Engineer: The target is Ubiquitin-related modifier 1, with this sequence: MAGTMTIKLVFSGGLELLFGNERNQSVLIPPFVPSDNSTHSSPDTPSTGETKAADLEYLIYHLRDHVLKERPELFMENGTIRPGILVLINNTDWELEGEGSYQLCNNDEIVFISTLHGG

The starting minibinder is: QSVEEAARKYPLPEAVLVLDEEVAEIVGRVLRQLVIRRARERGVKFGEEVVVEVRLEDGLLSISLFAESSSPEVLEEFVRHLREKFR

In silico complex, binder last:
């Protein structure tokens, strides 16, 4: 039996508005996921047969597809998090942990903080 | 001698609009961590300390970096990176 991970989520800086004003949430993430981060079939229909350890990239797509309530273009851009959103993995900027390639651990806390741009 | 650059102030070229001081404080902490990490990765020695000054005025965030560096080019590269990060 694969051990499902609990990932704690915090949305801030106005980003919580895109997530139903629920600043703090948790999601259950399987420890292994399909290697291609495209739209997934059900768990019983693997696309290529290849799997990977669940990483932050998978989580970001999962949030876009299953948790986000509106305006996905304000969360993701060009296959990754939108510029101007800070991503903290256990209080450390995701740039220091490998960004989307960071392998998730049970009870990780991922914080998404929107900063607004003035032009 | 050439590595003893004067402290440099690099205001970010674009104001980053944030809604509250908690976010501004987190941004300041994150930027300090990134500057220090990048300097260490490149073998750059700092003088006394790295200072990240973050000001929130009228909903606009101004970020200034002050650092003495044995390689000012590393600081300039980092500033360009921040411009992309907060694009």
């Amino acid at each position: 039996m694969a051990g499902t991970m609990t990932i704690k989520l915090v949305f801030s800086g106005g980003l919580e508005l895109l997530f139903g004003n629920e600043r703090n949430q948790s999601v259950l993430i399987p420890p292994f996921v399909p290697s291609d981060n495209s739209t997934h079939s059900s768990p019983d229909t693997p696309s290529t047969g290849e799997t990977k350890a669940a990483d932050l990239e998978y989580l970001i797509y999962h949030l876009r597809d299953h948790v986000l309530k509106e305006r996905p273009e304000l969360f993701m851009e060009n296959g990754t998090i939108r510029p101007g959103i800070l991503v903290l993995i256990n209080n450390t900027d995701w740039e220091l942990e490998g960004e989307g390639s960071y392998q998730l651990c049970n009870n990780d806390e991922i914080v998404f903080i929107s900063t607004l741009h003035g032009g | 001698q050439s590595v003893e650059e004067a402290a440099r102030k690099y205001p970010l070229p674009e104001a980053v609009l944030v809604l509250d001081e908690e976010v501004a404080e987190i941004v300041g902490r994150v930027l300090r961590q990134l500057v220090i990490r990048r300097a260490r990765e490149r073998g750059v020695k700092f003088g006394e300390e790295v200072v990240v000054e973050v000001r929130l005025e009228d909903g606009l965030l101004s970020i200034s970096l002050f650092a003495e560096s044995s390689s000012p080019e590393v600081l300039e590269e980092f500033v360009r990176h921040l411009r992309e990060k907060f694009r």

Analyst: Every structure and change in binding described here is a prediction, not a measurement.

Engineer: The first mutant changes the binder's glutamine 33 to arginine and arginine 37 to aspartate, both in helix 2. What happens?

Analyst: Gln33 only grazes the target's Asn91, Asp93 and Leu96, while Arg37 rests against that leucine. The mutant scores below the starting design and cannot be placed reliably on the target. An aspartate may be unwelcome near the target's acidic Asp93 and Glu95, but either mutation could be responsible.

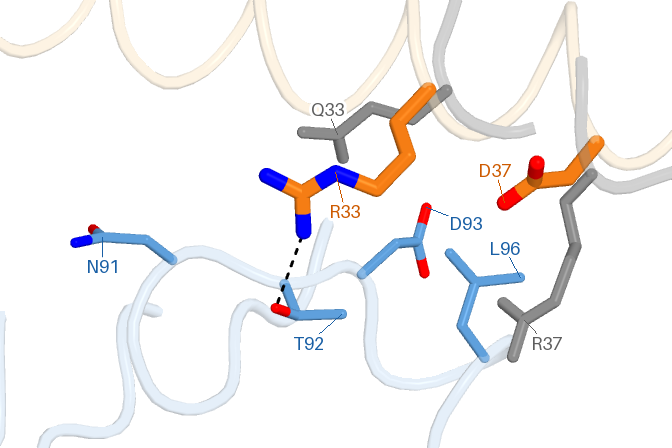
Glutamine 33 to arginine and arginine 37 to aspartate, with old side chains gray, new ones orange, and target residues including Asn91, Asp93 and Leu96 blue. Dashes in these pictures mark polar contacts in a single prediction; the discussion ignores those that don't recur across predictions.

Engineer: What about glutamine 33 to tyrosine with arginine 87 to tyrosine?

Analyst: Gln33 is peripheral, but Arg87, the binder's last residue, forms a salt bridge with target Glu77, lies against Pro83 and hydrogen-bonds through its backbone to His117. Predicted binding is reduced. No dependable pose emerges, so losing the charge pair is only a possible cause.

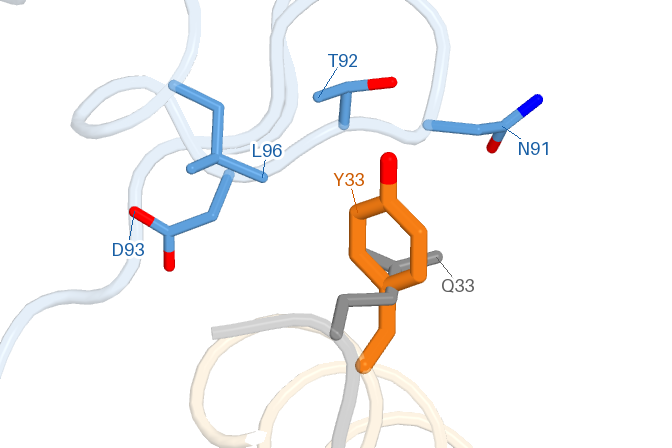
Glutamine 33 to tyrosine, overlaid on the earlier pose near target Asn91, Asp93 and Leu96.

Engineer: And arginine 37 to tyrosine with arginine 87 to serine?

Analyst: These replace the arginines that meet target Leu96 and Glu77. This mutant also scores below the start, which remains the working design. Its placement is uncertain too, though removing positive charge may suit this acidic surface poorly.

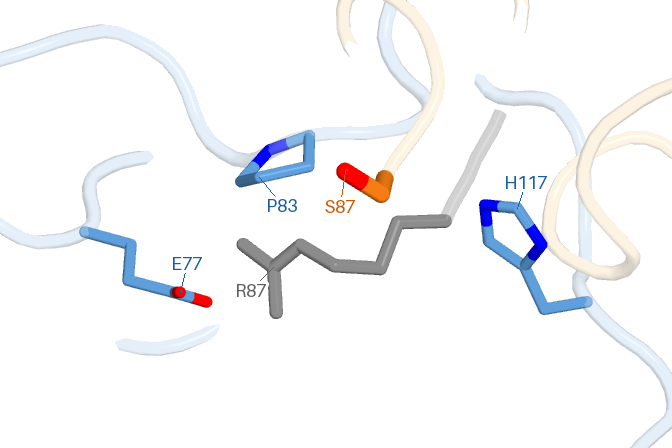
Arginine 87 to serine, overlaid on the earlier pose beside target Glu77, Pro83 and His117.

Engineer: How does glutamate 14 to phenylalanine, in a loop, fare with serine 62 to arginine, in strand 3?

Analyst: Neither original residue has a lasting target contact. Predicted binding is greatly improved, and this becomes the working design. Phe14 lies against Gly119 at the tip of the target's tail. Binder Ala15 and Leu17 gain backbone hydrogen bonds with target Gly119 and His117, and binder Leu60 meets target Leu116. Securing the tail probably explains the gain, though neither mutation can take sole credit.

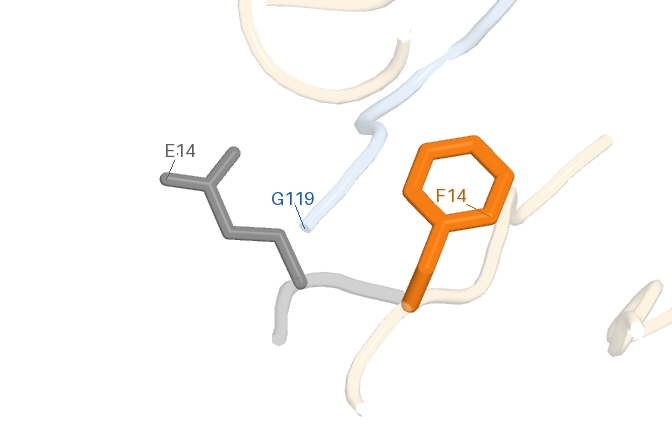
Glutamate 14 to phenylalanine beside target Gly119, with the old binder overlaid on the new pose.

Engineer: What comes of valine 23 to aspartate in helix 2 and leucine 56 to glutamate in strand 2?

Analyst: Val23 touches target Ile113, and Leu56 has no stable contact. The mutant scores above the working design, and both mutations are kept. Asp23 still touches Ile113 and adds hydrogen bonds to target Ser12 and the Gly13 backbone, which plausibly suit its carboxylate. Binder Leu17 loses its bond to target His117 but settles against Leu116. Glu56 stays out of contact, although it could help indirectly.

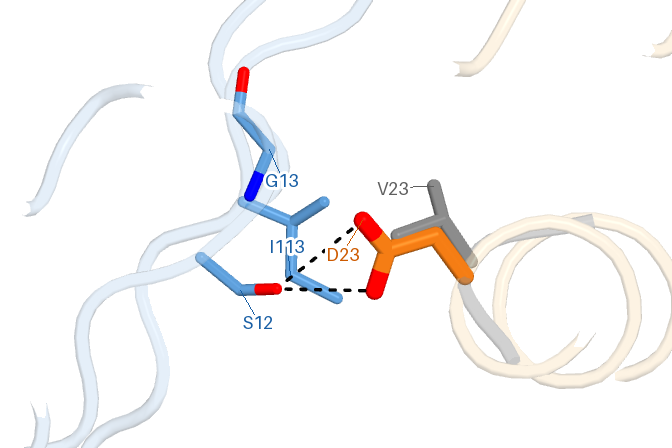
Valine 23 to aspartate with target Ser12, Gly13 and Ile113.

Engineer: Take leucine 17 to alanine in strand 1, with leucine 19 to phenylalanine in the following loop.

Analyst: Leu17 now touches target Leu116 and pairs with its backbone, while Leu19 touches target Gly13. Predicted binding is essentially unchanged, and neither mutation is kept. Ala17 retains the backbone bond but loses the packing, while Phe19 reaches both Gly13 and Leu116, perhaps compensating.

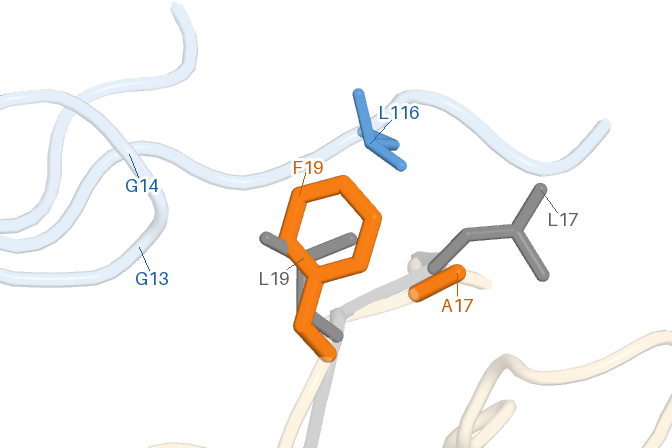
Leucine 17 to alanine and leucine 19 to phenylalanine near target Gly13, Gly14 and Leu116.

Engineer: What about glutamate 22 to lysine and arginine 29 to lysine, in helix 2?

Analyst: Glu22 forms a salt bridge with target Arg23, and Arg29 hydrogen-bonds to the backbone of target Asn91. The mutant scores about level with the working design, which stays. Neither lysine holds a target contact, suggesting that those polar links contribute little, as is common where water competes for them.

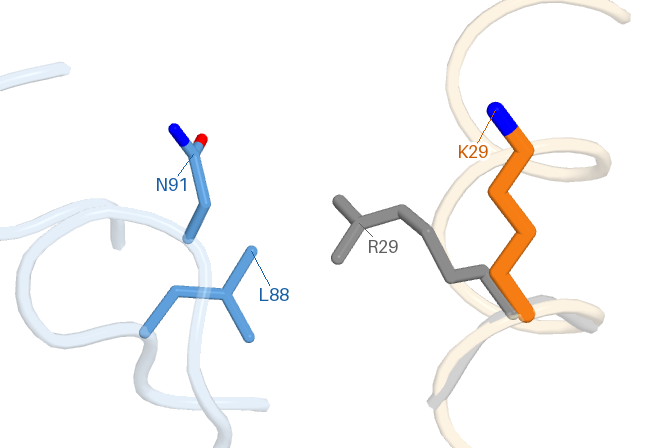
Arginine 29 to lysine near target Leu88 and Asn91.

Engineer: And if arginine 29 to lysine comes with glutamine 33 to asparagine?

Analyst: That again involves the bond to target Asn91, plus Gln33's glancing contacts. Predicted binding holds about steady, and the pair is left behind. Neither new residue engages the target, though binder Val27 gains contact with target Leu86, and binder Arg38 a salt bridge with target Glu95. Arg29 again looks dispensable.

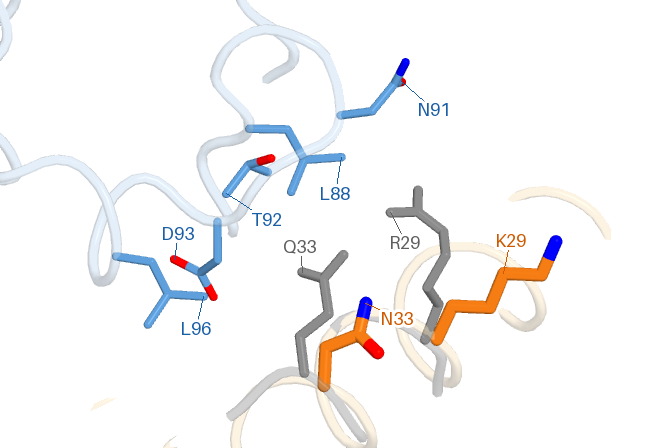
Arginine 29 to lysine and glutamine 33 to asparagine near target Leu88, Asn91, Asp93 and Leu96.

Engineer: How about leucine 17 to phenylalanine with valine 30 to alanine?

Analyst: Leu17 pairs with target Leu116, and Val30, in helix 2, sits against target Leu86 and Asp93. The mutant scores much the same and is not adopted. Phe17 keeps the backbone bond and also touches target Gly118. Ala30 hardly reaches the target, but binder Val27 meets target Leu86 and Ile113, possibly offsetting the loss.

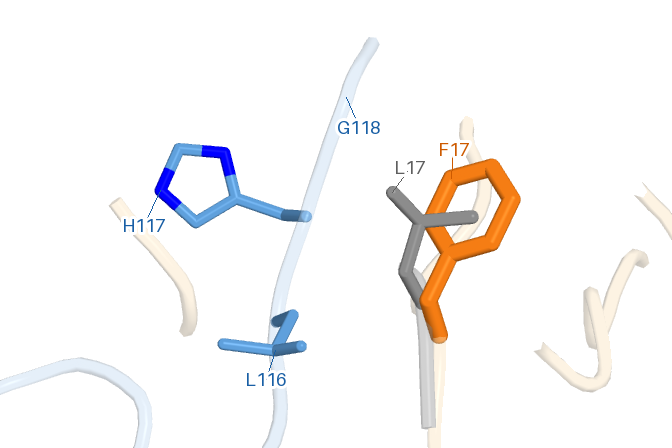
Leucine 17 to phenylalanine beside target Leu116, His117 and Gly118.

Engineer: What follows from valine 18 to histidine in strand 1 and isoleucine 26 to leucine in helix 2?

Analyst: Val18 rests on target Thr115, and Ile26 on target Ile113. Predicted binding is sharply reduced. His18 shifts to target Leu116, Leu26 moves to target Leu88 and Asn91, and binder Leu17 loses its backbone bond to the tail. The original beta-branched side chains may fit better, with valine also favoring a strand, but their effects are not separated.

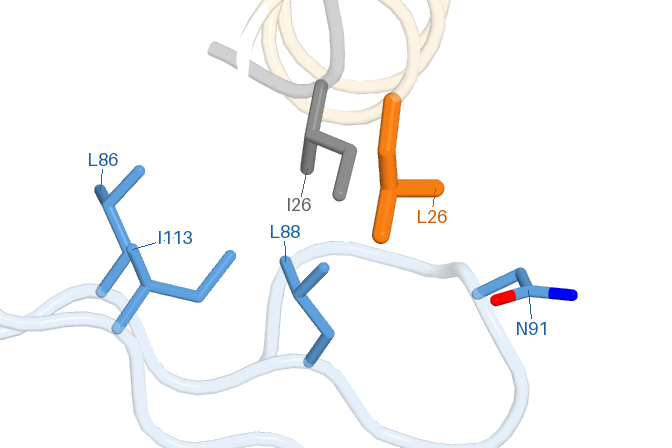
Isoleucine 26 to leucine among target Leu86, Leu88, Asn91 and Ile113.

Engineer: What about phenylalanine 86 to tyrosine, at the end of helix 3, with arginine 87 to leucine?

Analyst: Phe86 contacts target Leu86 and Thr115, and Arg87 target Glu77 and Pro83. The mutant scores far below the working design. Tyr86 trades Thr115 for target Gly84, while Leu87 touches target His117 and cannot form the salt bridge. Both the missing charge and a hydroxyl in a largely nonpolar spot could be costly.

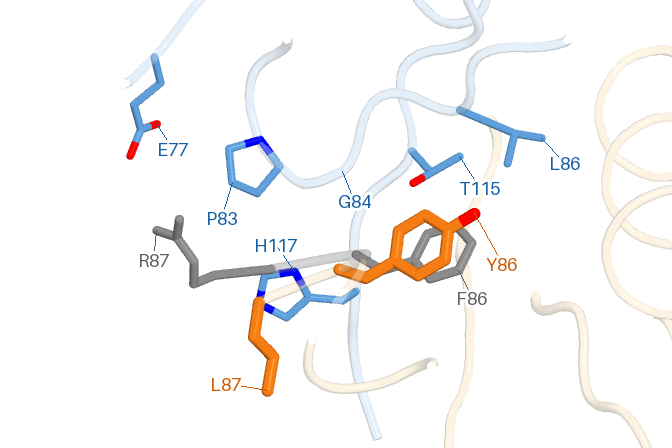
Phenylalanine 86 to tyrosine and arginine 87 to leucine with target Glu77, Gly84, Leu86, Thr115 and His117.

Engineer: And proline 13 to tyrosine, in a loop, with valine 30 to alanine?

Analyst: Pro13 just brushes target Gly119, while Val30 meets target Leu86 and Asp93. Predicted binding is about the same, so the working design stands. Tyr13 finds no steady partner, and Ala30 makes only faint contact. Binder Val27 again reaches target Leu86 and Ile113, so the helix seems able to accommodate the smaller residue.

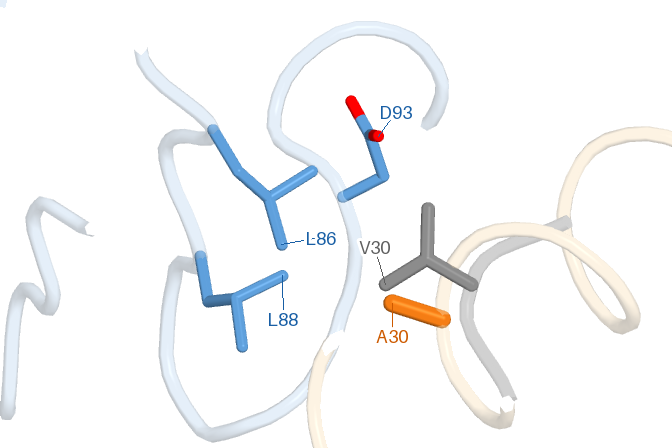
Valine 30 to alanine near target Leu86, Leu88 and Asp93.

Engineer: How does histidine 81 to isoleucine do alongside phenylalanine 86 to tyrosine?

Analyst: From helix 3, His81 hydrogen-bonds to target Glu95, and Phe86 covers target Leu86 and Thr115. Predicted binding is greatly reduced. Ile81 loses contact, Tyr86 moves to target His117, and binder Lys85 loses its backbone bond to target Gly84. Both Tyr86 mutants fare badly, which casts suspicion on the hydroxyl, although it never appears alone.

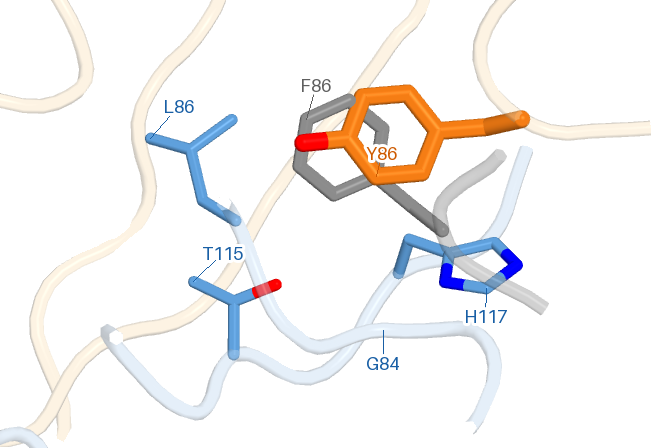
Phenylalanine 86 to tyrosine beside target Gly84, Leu86, Thr115 and His117.

Engineer: What of two loop mutations, phenylalanine 14 to glutamine and glutamate 49 to aspartate?

Analyst: In the working design, neither residue touches the target consistently. The mutant scores far below it. The replacements make no steady contact either, yet binder Val16 and Leu17 lose their hold on target Thr115 and Leu116. Phe14 may help position the strand that receives the tail, but direct contacts do not explain the result, and Asp49 may contribute.

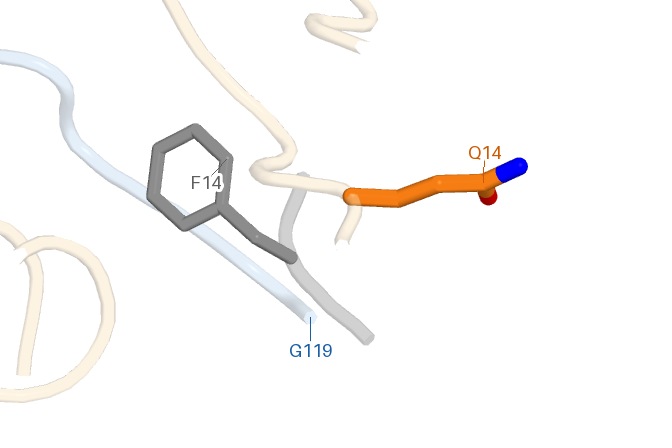
Phenylalanine 14 to glutamine near target Gly119.

Engineer: And leucine 75 to lysine with phenylalanine 78 to leucine, in helix 3?

Analyst: Neither has a stable target contact. Predicted binding is improved, and both join the working design. The new side chains also stay off the target, but binder Val27 gains target Leu86 and Ile113, binder Val30 gains target Leu88, and binder Phe86 loses Leu86. The helices may settle differently, though similar contacts appear in poorer mutants, so the cause is unclear.

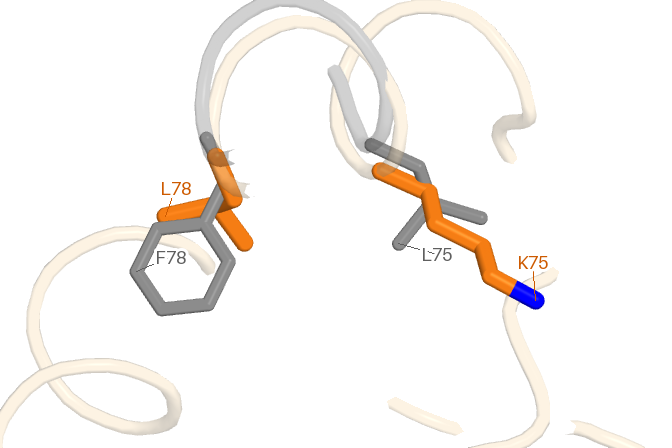
Leucine 75 to lysine and phenylalanine 78 to leucine, with no target residue close enough to draw.

Engineer: What happens with isoleucine 26 to tyrosine and arginine 37 to leucine?

Analyst: Ile26 touches target Ile113, and Arg37 target Leu96. The mutant scores below the working design. Both contacts survive and Tyr26 adds target Leu88, but binder Val27 loses its packing and binder Arg38 its bond to the backbone of target Glu95. The bulky ring may displace the helix, or the lost charge may matter.

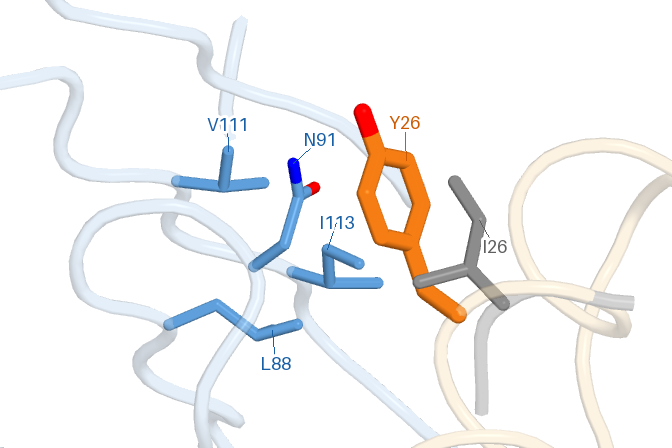
Isoleucine 26 to tyrosine among target Leu88, Asn91, Val111 and Ile113.

Engineer: Which design comes out best overall?

Analyst: The one carrying Phe14, Asp23, Glu56, Arg62, Lys75 and Leu78. It scores far above the start, with a confidently predicted interface. Its sequence is: QSVEEAARKYPLPFAVLVLDEEDAEIVGRVLRQLVIRRARERGVKFGEEVVVEVREEDGLLRISLFAESSSPEVKEELVRHLREKFR

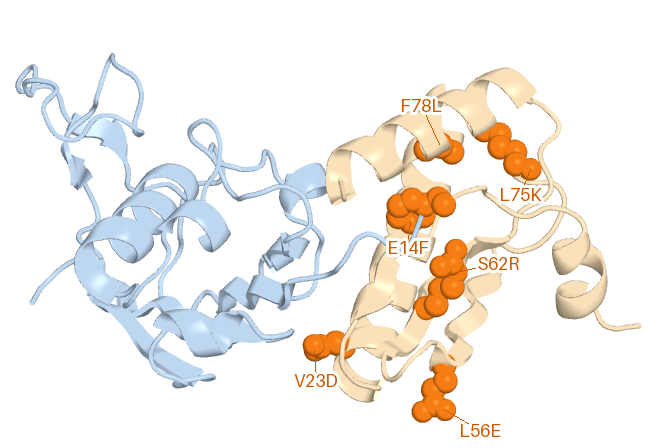
The final complex, with the target pale blue, the binder pale orange and side chains that differ from the start as orange spheres.

Engineer: So what does this target want from a binder?

Analyst: The predictions favor holding its tail by the backbone: binder Ala15 and Leu17 pair with target Gly118 and Leu116, and binder Arg62 also bonds to Gly118. They favor phenylalanine at binder position 14 and valine at 18, while 17 accepts small or large nonpolar side chains.

In helix 2, they favor compact hydrophobic residues at 26, 27 and 30 over target Leu86, Leu88 and Ile113, with a hydrogen-bond acceptor at 23 facing Ser12 and Gly13. The target's acidic Glu77, Asp93 and Glu95 are met by basic or hydrogen-bonding side chains at binder positions 38, 81, 85 and 87, and its Thr115 by a phenylalanine at 86.

Binder positions 22 and 29 look tolerant, and 30 accepts alanine. With the caution that every mutation comes paired, the predictions argue against replacing Phe14, Val18, Ile26 or His81, adding a hydroxyl at 86, or giving up the arginines at 37 and 87.